Designing an antibody Fv against a zinc-ribbon protein

A largely beta-strand surface that mixes aromatic, acidic and basic side chains is an awkward site: a binder has to cover the rings without burying charges unpaired. The target here is a zinc-ribbon domain-containing protein from an Anaerolineales bacterium. All structures and effects on binding are computed, from a model's assessment of the interface, rather than measured.

Target: MYTVAMFIIFGTRTREKVTGERQFYCSKCGTKRDGKQKQIGKWFTLFFIPIFQYEKMGEFVECEVCHRAYKSFEGG

Starting Fv: VH: QVQLVESGPGLVQPSQSLSITCTVSGFSLKHRDLHWVRQSPGKGLEWLGVIFGFGLIEYNAAFISRLSITKDNSKSQVFFKMNSLQPNDTAVYYCDRLGLYPGLDDYWGQGTLVTVSA VL: DVLMTQSPLSLPVSLGDQASISCRSSQTDLYDDTFDYLEWYLQKPGQSPKLLIYKAKHLAYGVPDRFSGSGSGTDFTLKISRVEAEDLGVYYCFQNLESTYTFGGGTKLEIK

Predicted structure:
């Protein structure tokens, strides 16, 4: 999201960061799947460049196949 | 535990101003964006604006001429003011912390009904 | 401005039926497609809306597997494989794309 004011462009951007990867039991798929642990944050931007994170939105594990989110690699 | 509570006047006369206070607990306003949404029978949900954790504000363009959002991080309060109310502004007004992802719970207040006399 | 058009506005069903709800965005120039910023919310009678689906197709915590989301770009669909009584209410799509925050008009899922 970007708002233009005279000589300065500012906005926000959501960024995903993969903080872990491993196989886990995906309860929706009913079998072992690759999962990614993701950390989500919202960043203030200037001229479309992320400057600093001002909001930590959370962490979760996502199945690469069904995309169901879990709180941890222990699954559902 | 996260909680958001809207406090508003209930009934407003035509052309008057509406002021609603959202009091939050369980998280810090300097780290979270807070959104305002209203719901009316004729229009459903309408997004009105957001105050970002870093303090800047974005408004729905249809409301920007009559809407002001501010906050006080130390009191954990966000303030909503809308001028020149008309009967079609009758709605339930929510403050909410929209959760875009499962690791950040999506949390809405219970809403406050604002009725503008016909 | 972006419009989010939902169809149908009302969807009468019998329990156990499959249900399908569409959402279309009027925005044609997506700025960044690394995130499909489309969410689905369910508002049950007397309650605040609750997130069902984020990023168009990912189920939120605790959402039953009978729900699914699909689509990308401007056209999105929410499906319920077998409707249960707890699924009744109004479904809203919401686009949270850079510079836009827009709800759809809602789809009421109700018993025939």
């Amino acid at each position: 999201m970007y708002t233009v004011a005279m000589f300065i462009i500012f906005g926000t951007r959501t960024r995903e960061k993969v903080t872990g990867e491993r196989q886990f039991y995906c309860s929706k798929c009913g079998t072992k799947r690759d999962g990614k642990q993701k950390q989500i944050g919202k960043w203030f931007t200037l001229f479309f460049i992320p400057i600093f994170q001002y909001e930590k939105m959370g962490e979760f594990v996502e199945c690469e196949v069904c995309h169901r989110a879990y709180k941890s690699f222990e699954g559902g | 535990q996260v909680q958001l509570v809207e406090s508003g006047p209930g009934l407003v006369q035509p052309s008057q101003s509406l002021s609603i206070t959202c009091t939050v607990s369980g998280f810090s306003l300097k780290h979270r964006d807070l959104h305002w949404v209203r719901q009316s029978p004729g229009k459903g949900l309408e997004w009105l604006g957001v105050i970002f954790g870093f303090g800047l504000i974005e408004y729905n363009a249809a409301f920007i001429s009559r809407l002001s959002i501010t906050k006080d991080n130390s009191k954990s309060q966000v303030f909503f003011k809308m001028n020149s109310l008309q009967p079609n502004d009758t709605a339930v007004y929510y403050c909410d912390r929209l959760g875009l992802y499962p690791g950040l719970d999506d949390y809405w207040g219970q809403g406050t009904l604002v009725t503008v006399s016909a | 401005d972006v419009l989010m058009t939902q169809s149908p506005l009302s969807l009468p069903v019998s329990l156990g039926d499959q249900a399908s709800i569409s959402c279309r965005s009027s925005q044609t120039d997506l700025y960044d497609d690394t995130f499909d910023y489309l969410e689905w919310y369910l508002q049950k009678p007397g309650q605040s809306p609750k997130l069902l689906i984020y990023k168009a197709k990912h189920l939120a915590y605790g959402v039953p597997d009978r729900f699914s989301g699909s689509g990308s770009g401007t056209d999105f669909t929410l499906k319920i494989s077998r409707v249960e009584a707890e699924d009744l209410g109004v479904y809203y799509c919401f686009q949270n794309l850079e510079s836009t925050y827009t709800f759809g008009g809602g789809t009421k899922l109700e018993i025939k």

Binder residues are labelled heavy or light and numbered sequentially along each chain, not by an antibody scheme. The starting Fv has no reliable placement on the target, so its contacts are unknown.

1. The first variant puts leucine in place of both heavy Phe52 and heavy Gly53, and phenylalanine in place of light Glu98. Predicted affinity roughly matches the start, which remains the running best. The placement is still uncertain.

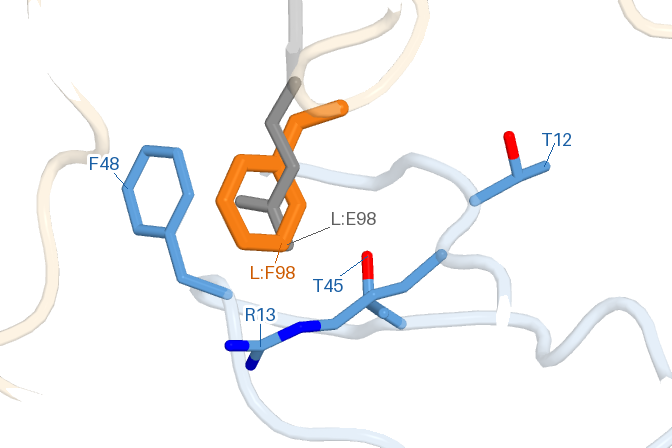
Phenylalanine in place of light Glu98 near target Thr45 and Phe48, with the old side chain gray, the new orange and the target blue. The close-ups each come from a single predicted structure, whose polar contacts are dashed; the text counts only contacts that most of the models share.

2. Leucine goes in place of heavy Arg32, tryptophan in place of light Tyr54 and phenylalanine in place of light Leu59. If these go ahead, the running best is expected to be about matched, so it stays. No dependable pose emerges.

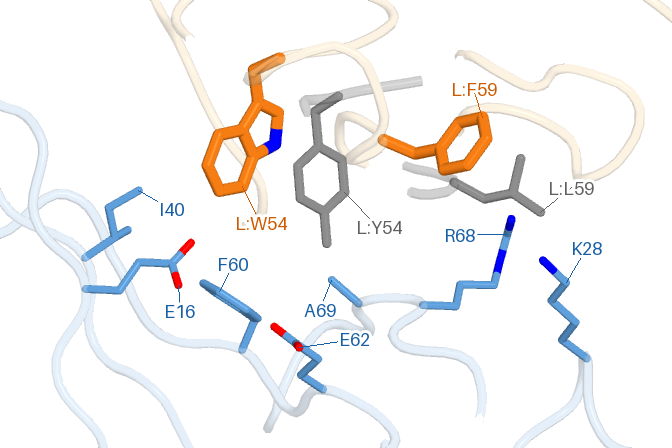
Tryptophan at light 54 and phenylalanine at light 59, with target Phe60, Arg68 and Ala69.

3. Next come tyrosine in place of light Phe35 and glutamine in place of light Glu98. Basically, they push predicted binding downward, with no trustworthy contacts to say why.

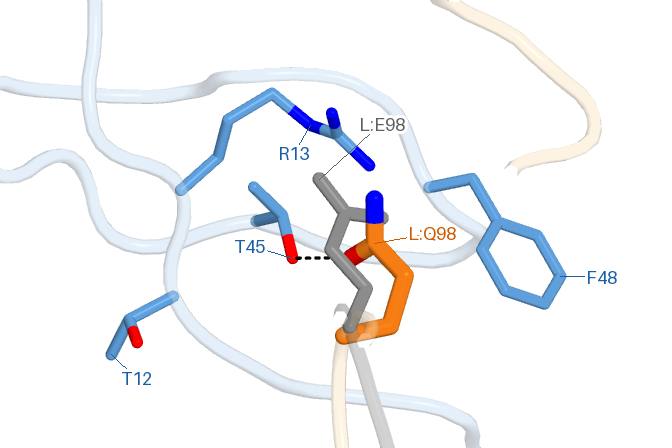
Glutamine in place of light Glu98, with target Arg13, Thr45 and Phe48.

4. This variant has lysine in place of heavy Tyr101 and serine in place of light His58. In summary, it is a predicted setback, again without a pose to interpret.

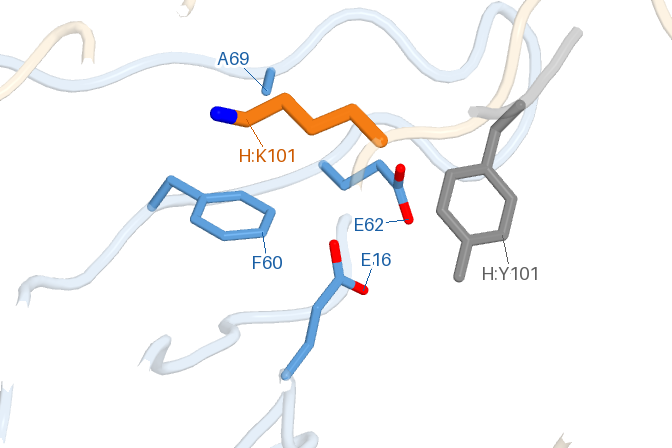
Lysine in place of heavy Tyr101, with target Glu16, Phe60 and Glu62.

5. Leucine goes in place of both heavy Phe54 and light Tyr54. Computed affinity decreases relative to the running best. Losing aromatic surface may matter, but the placement is too uncertain to tell.

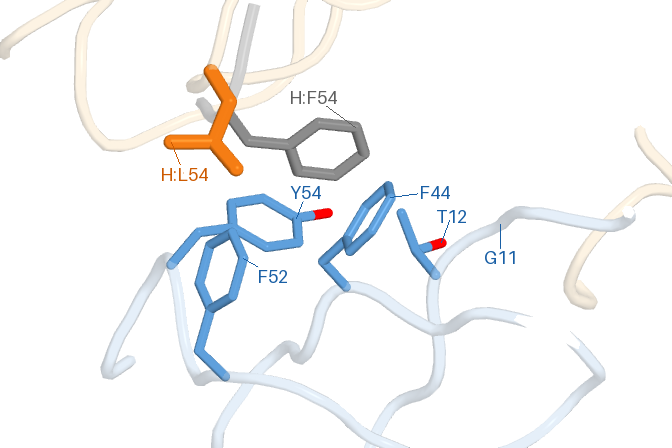
Leucine in place of heavy Phe54, with target Phe44 and Tyr54.

6. Take lysine in place of heavy Arg32 and glutamate in place of heavy Gly99. With these, the running best is predicted to be outperformed, and both carry forward. There is now a credible pose, in which heavy Lys32 packs against target Glu55 and forms a salt bridge to it. Heavy Glu99 lies near that same acid, a possible repulsion. The bridge may explain the gain, but neither change is tested alone.

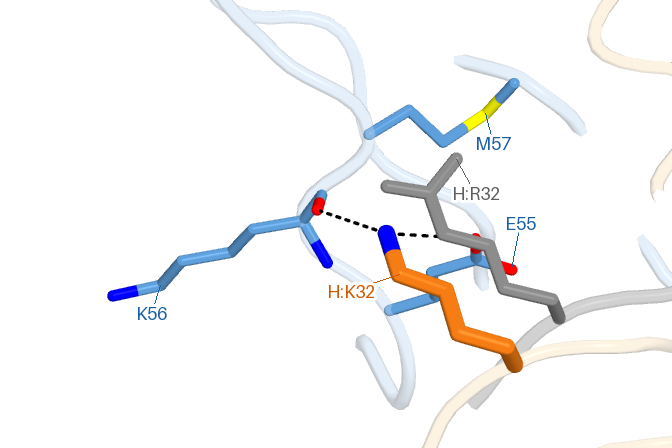
Lysine in place of heavy Arg32, with target Glu55 and Met57.

7. Methionine goes in place of heavy Asp105, which has no consistent contact, and aspartate in place of light Tyr31, which lies against target Arg13. The pair pushes modelled binding downward, and the pose becomes uncertain. An acid may be a poor substitute for a ring resting on that arginine.

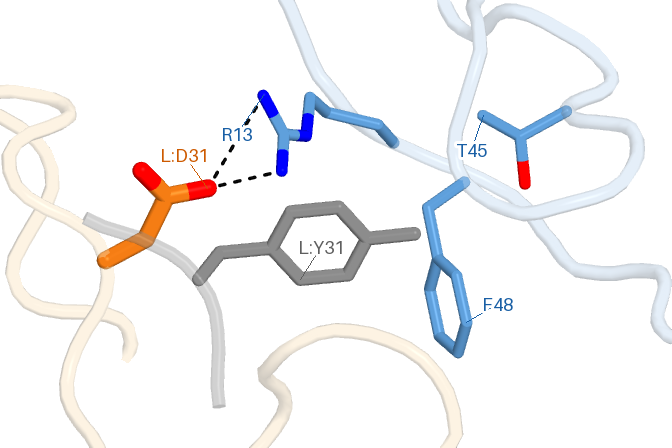
Aspartate in place of light Tyr31, with target Arg13 and Phe48.

8. Glutamate goes in place of heavy Asp33, which pairs with target Lys42 and hydrogen-bonds to target Tyr54. Proline goes in place of light Tyr61, which contacts target Phe60, Ala69, Tyr70 and Lys71, and aspartate in place of light Glu98, which touches target Phe48. The predicted verdict is a setback. No reliable pose survives, and any of these disturbed sites could be responsible.

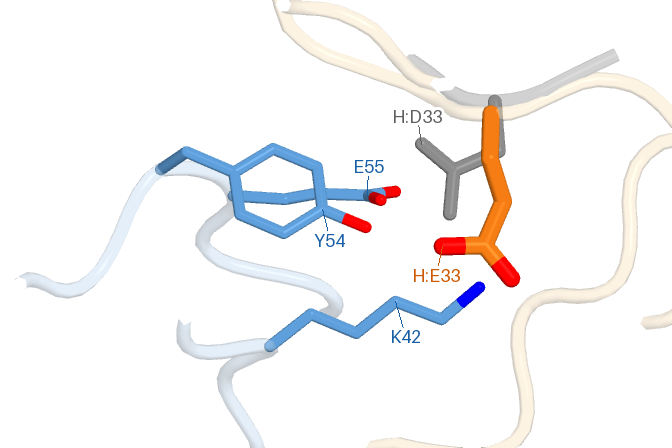
Glutamate in place of heavy Asp33, with target Lys42, Tyr54 and Glu55.

9. Methionine goes in place of light Asp33, salt-bridged to target Arg13, and isoleucine in place of light Tyr61, whose contacts include a hydrogen bond to the target Tyr70 backbone. Predicted affinity is about level with the running best, which stays. Isoleucine still meets target Ala69, Tyr70 and Lys71. The bridge, hydrogen bond and target Phe60 contact disappear, suggesting they are dispensable or compensated.

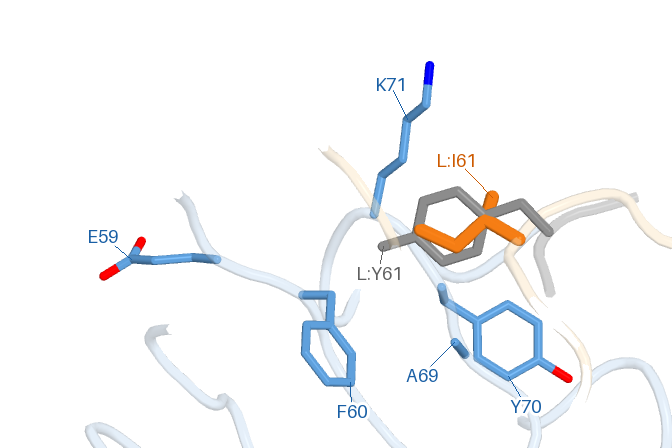
Isoleucine in place of light Tyr61, with target Ala69, Tyr70 and Lys71.

10. Valine goes in place of heavy Leu100, which grazes target Met57; leucine in place of heavy Gly103, which has no regular partner; and asparagine in place of light His58, which touches target His67. If all go in, the model expects the running best to be outperformed, and they are kept. Heavy Leu103 covers target Phe60, Ala69, Tyr70 and Lys71, while light Asn58 retains the histidine contact and hydrogen-bonds to target Glu62. Heavy Tyr101 loses target Glu16, and light Tyr54 loses target Ala69. Added nonpolar burial plausibly helps, though the changes cannot be separated.

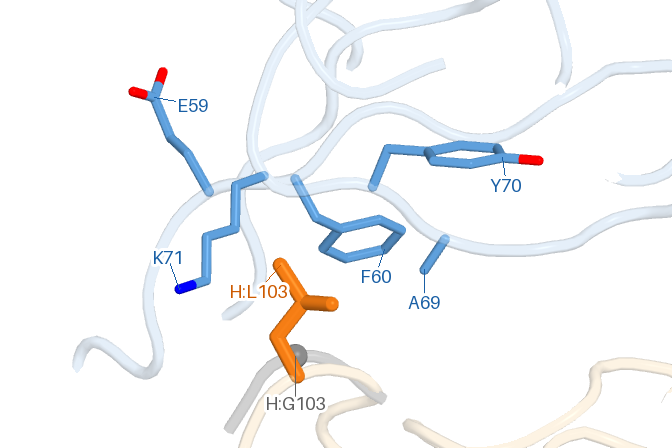
Leucine in place of heavy Gly103, with target Phe60, Ala69, Tyr70 and Lys71.

11. Serine goes in place of heavy Phe54, nestled among target Phe10, Thr12, Phe44 and Tyr54, and alanine in place of heavy Val100, which skims target Thr14 and Met57. Basically, this pushes predicted binding sharply downward. The placement turns unreliable, perhaps because serine cannot fill that aromatic patch, although the alanine may contribute.

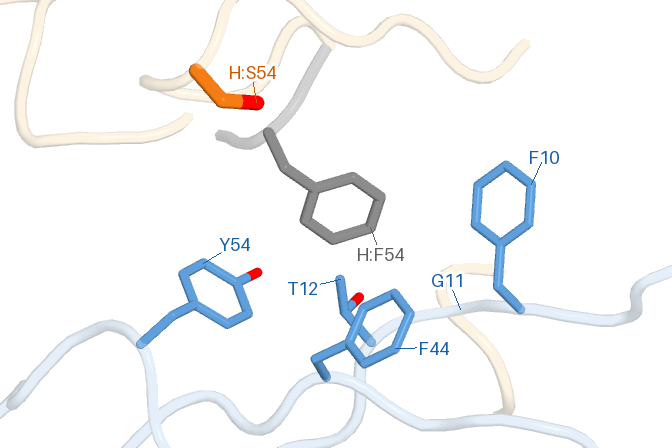
Serine in place of heavy Phe54, with target Phe10, Phe44 and Tyr54.

12. Asparagine goes in place of heavy His31, which brushes target Tyr54 and Glu55; tyrosine in place of light Phe35, which rests on target Thr14 and Glu16; and threonine in place of light Ser99, which grazes target Phe10 and Gly11. In summary, this is a computed improvement and carries forward. Light Thr99 adds faint contacts with target Ile9 and Phe48, heavy Asn31 keeps its neighbours, and light Tyr35 disengages. Some packing elsewhere is lost too, so the contacts do not readily explain the gain.

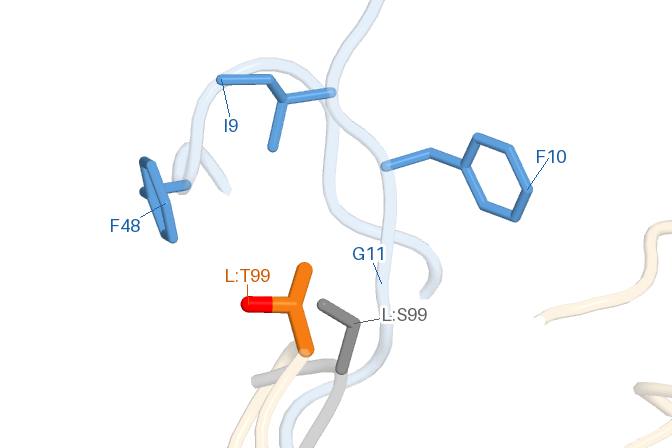
Threonine in place of light Ser99, with target Ile9, Phe10 and Phe48.

13. Glutamine goes in place of heavy Asp106 and aspartate in place of light Thr34; neither old residue consistently touches the target. Predicted affinity increases, giving a new running best. The replacements also lack stable contacts, while heavy Pro102 regains target Ala69 and light Glu98 loses a salt bridge to target Arg13. The effect may be indirect.

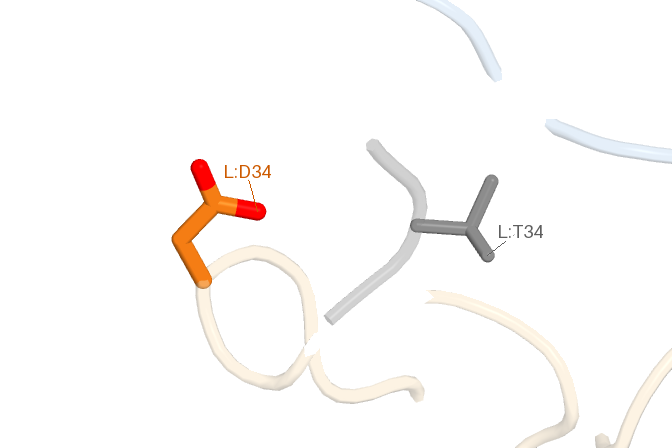
Aspartate in place of light Thr34, with no target residue close enough to draw.

14. Arginine goes in place of heavy Glu58, which leans on target Phe10; aspartate in place of light Tyr31, which contacts target Arg13 and hydrogen-bonds to the target Phe48 backbone; and asparagine in place of light Leu97, which has no firm contact. If these go ahead, the running best is predicted to be much the better binder. The pose shifts: heavy Arg58 pairs with target Glu16 and Glu62 but approaches target Lys38, and light Asp31 is unengaged. The new salt bridges apparently cannot replace the earlier fit.

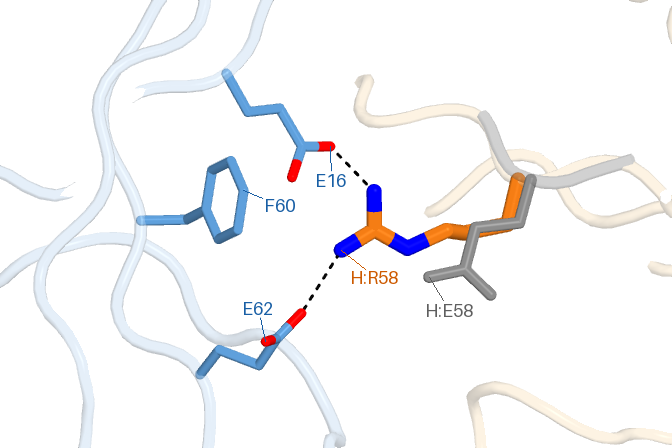
Arginine in place of heavy Glu58, with target Glu16, Phe60 and Glu62.

15. Serine in place of heavy Asp33, the partner of target Lys42 and Tyr54, joins arginine in place of heavy Glu58 and aspartate in place of light Tyr31. Together they push computed binding far downward. Heavy Ser33 hydrogen-bonds to target Glu55 and heavy Arg58 to the target Phe10 backbone, while light Asp31 again finds no partner. Losing the salt bridge and the light Tyr31 contacts probably outweighs those bonds.

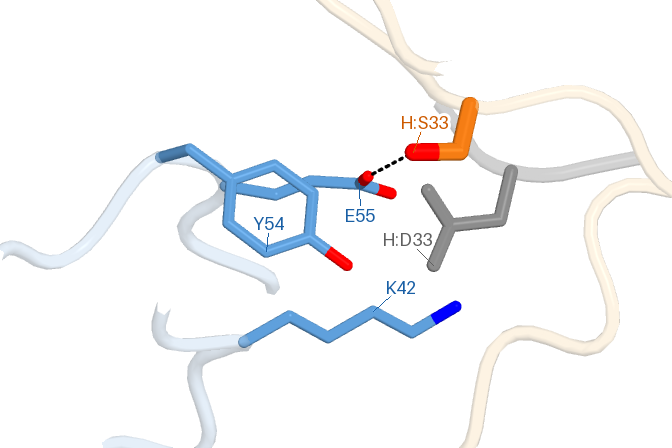
Serine in place of heavy Asp33, with target Lys42, Tyr54 and Glu55.

16. Alanine goes in place of heavy Ile57, which just reaches target Phe10, and leucine in place of light Asp29, which lacks a lasting contact. The predicted verdict is neutral, and neither is kept. Alanine still grazes that ring and leucine stays unengaged, so both positions look peripheral.

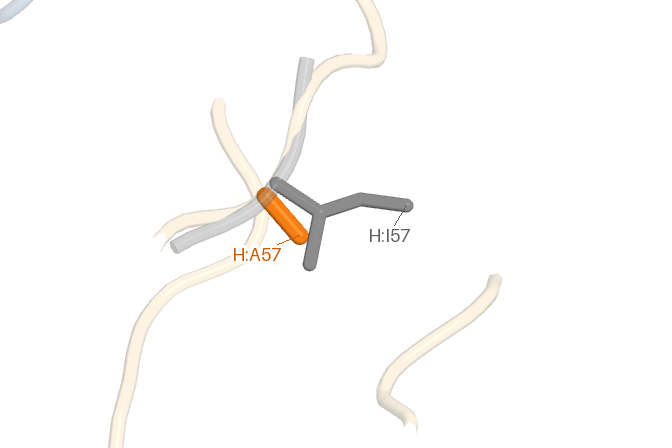
Alanine in place of heavy Ile57, with no target residue close enough to draw.

17. Serine in place of heavy Asp33 and arginine in place of heavy Glu58, partners of target Lys42 and Phe10 respectively, come with asparagine in place of light Leu97. Predicted affinity decreases relative to the running best. Heavy Ser33 makes no stable contact, and heavy Arg58 hydrogen-bonds to the target Phe10 backbone. Retaining light Tyr31, which now also reaches target Thr45, may be why the drop is smaller than in variants 14 and 15.

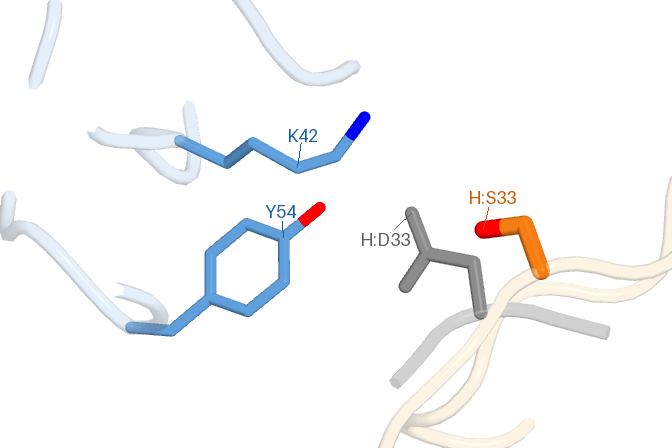
Serine in place of heavy Asp33, with target Lys42 and Tyr54.

The overall best is variant 13, which also carries the changes from variants 6, 10 and 12. It is predicted to bind far better than the start, with moderate confidence in its modelled interface.

Final Fv: VH: QVQLVESGPGLVQPSQSLSITCTVSGFSLKNKDLHWVRQSPGKGLEWLGVIFGFGLIEYNAAFISRLSITKDNSKSQVFFKMNSLQPNDTAVYYCDRLEVYPLLDQYWGQGTLVTVSA VL: DVLMTQSPLSLPVSLGDQASISCRSSQTDLYDDDYDYLEWYLQKPGQSPKLLIYKAKNLAYGVPDRFSGSGSGTDFTLKISRVEAEDLGVYYCFQNLETTYTFGGGTKLEIK

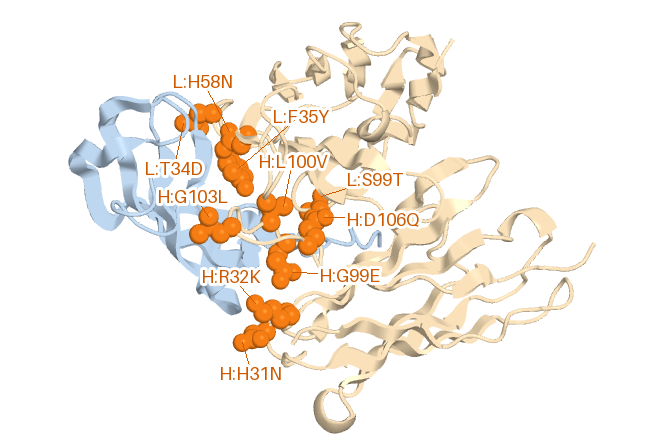
The final complex, with the target pale blue, the binder pale orange and side chains that differ from the start as orange spheres.

The predictions favor substantial nonpolar side chains over the target's aromatic patches. Heavy Phe52, Phe54 and Leu56 together cover target Phe10, Thr12, Phe44 and Tyr54, while heavy Pro102 and Leu103 cover the patch around target Phe60 and Ala69. Tyrosine suits places offering both packing and a backbone hydrogen bond: heavy Tyr101 at target Ile40, Met57 and Glu59, and light Tyr31 at target Arg13 and Phe48.

Around these, the favored design pairs charges: heavy Lys32 with target Glu55, heavy Asp33 with target Lys42, light Lys55 with target Glu16, and light Asp65 with target Lys28 and Arg68. Since every change comes with others, single-position advice is inference. Still, the predictions argue against removing the rings at heavy 54 or light 31, replacing the short acid at heavy 33, or reversing the charge at heavy 58.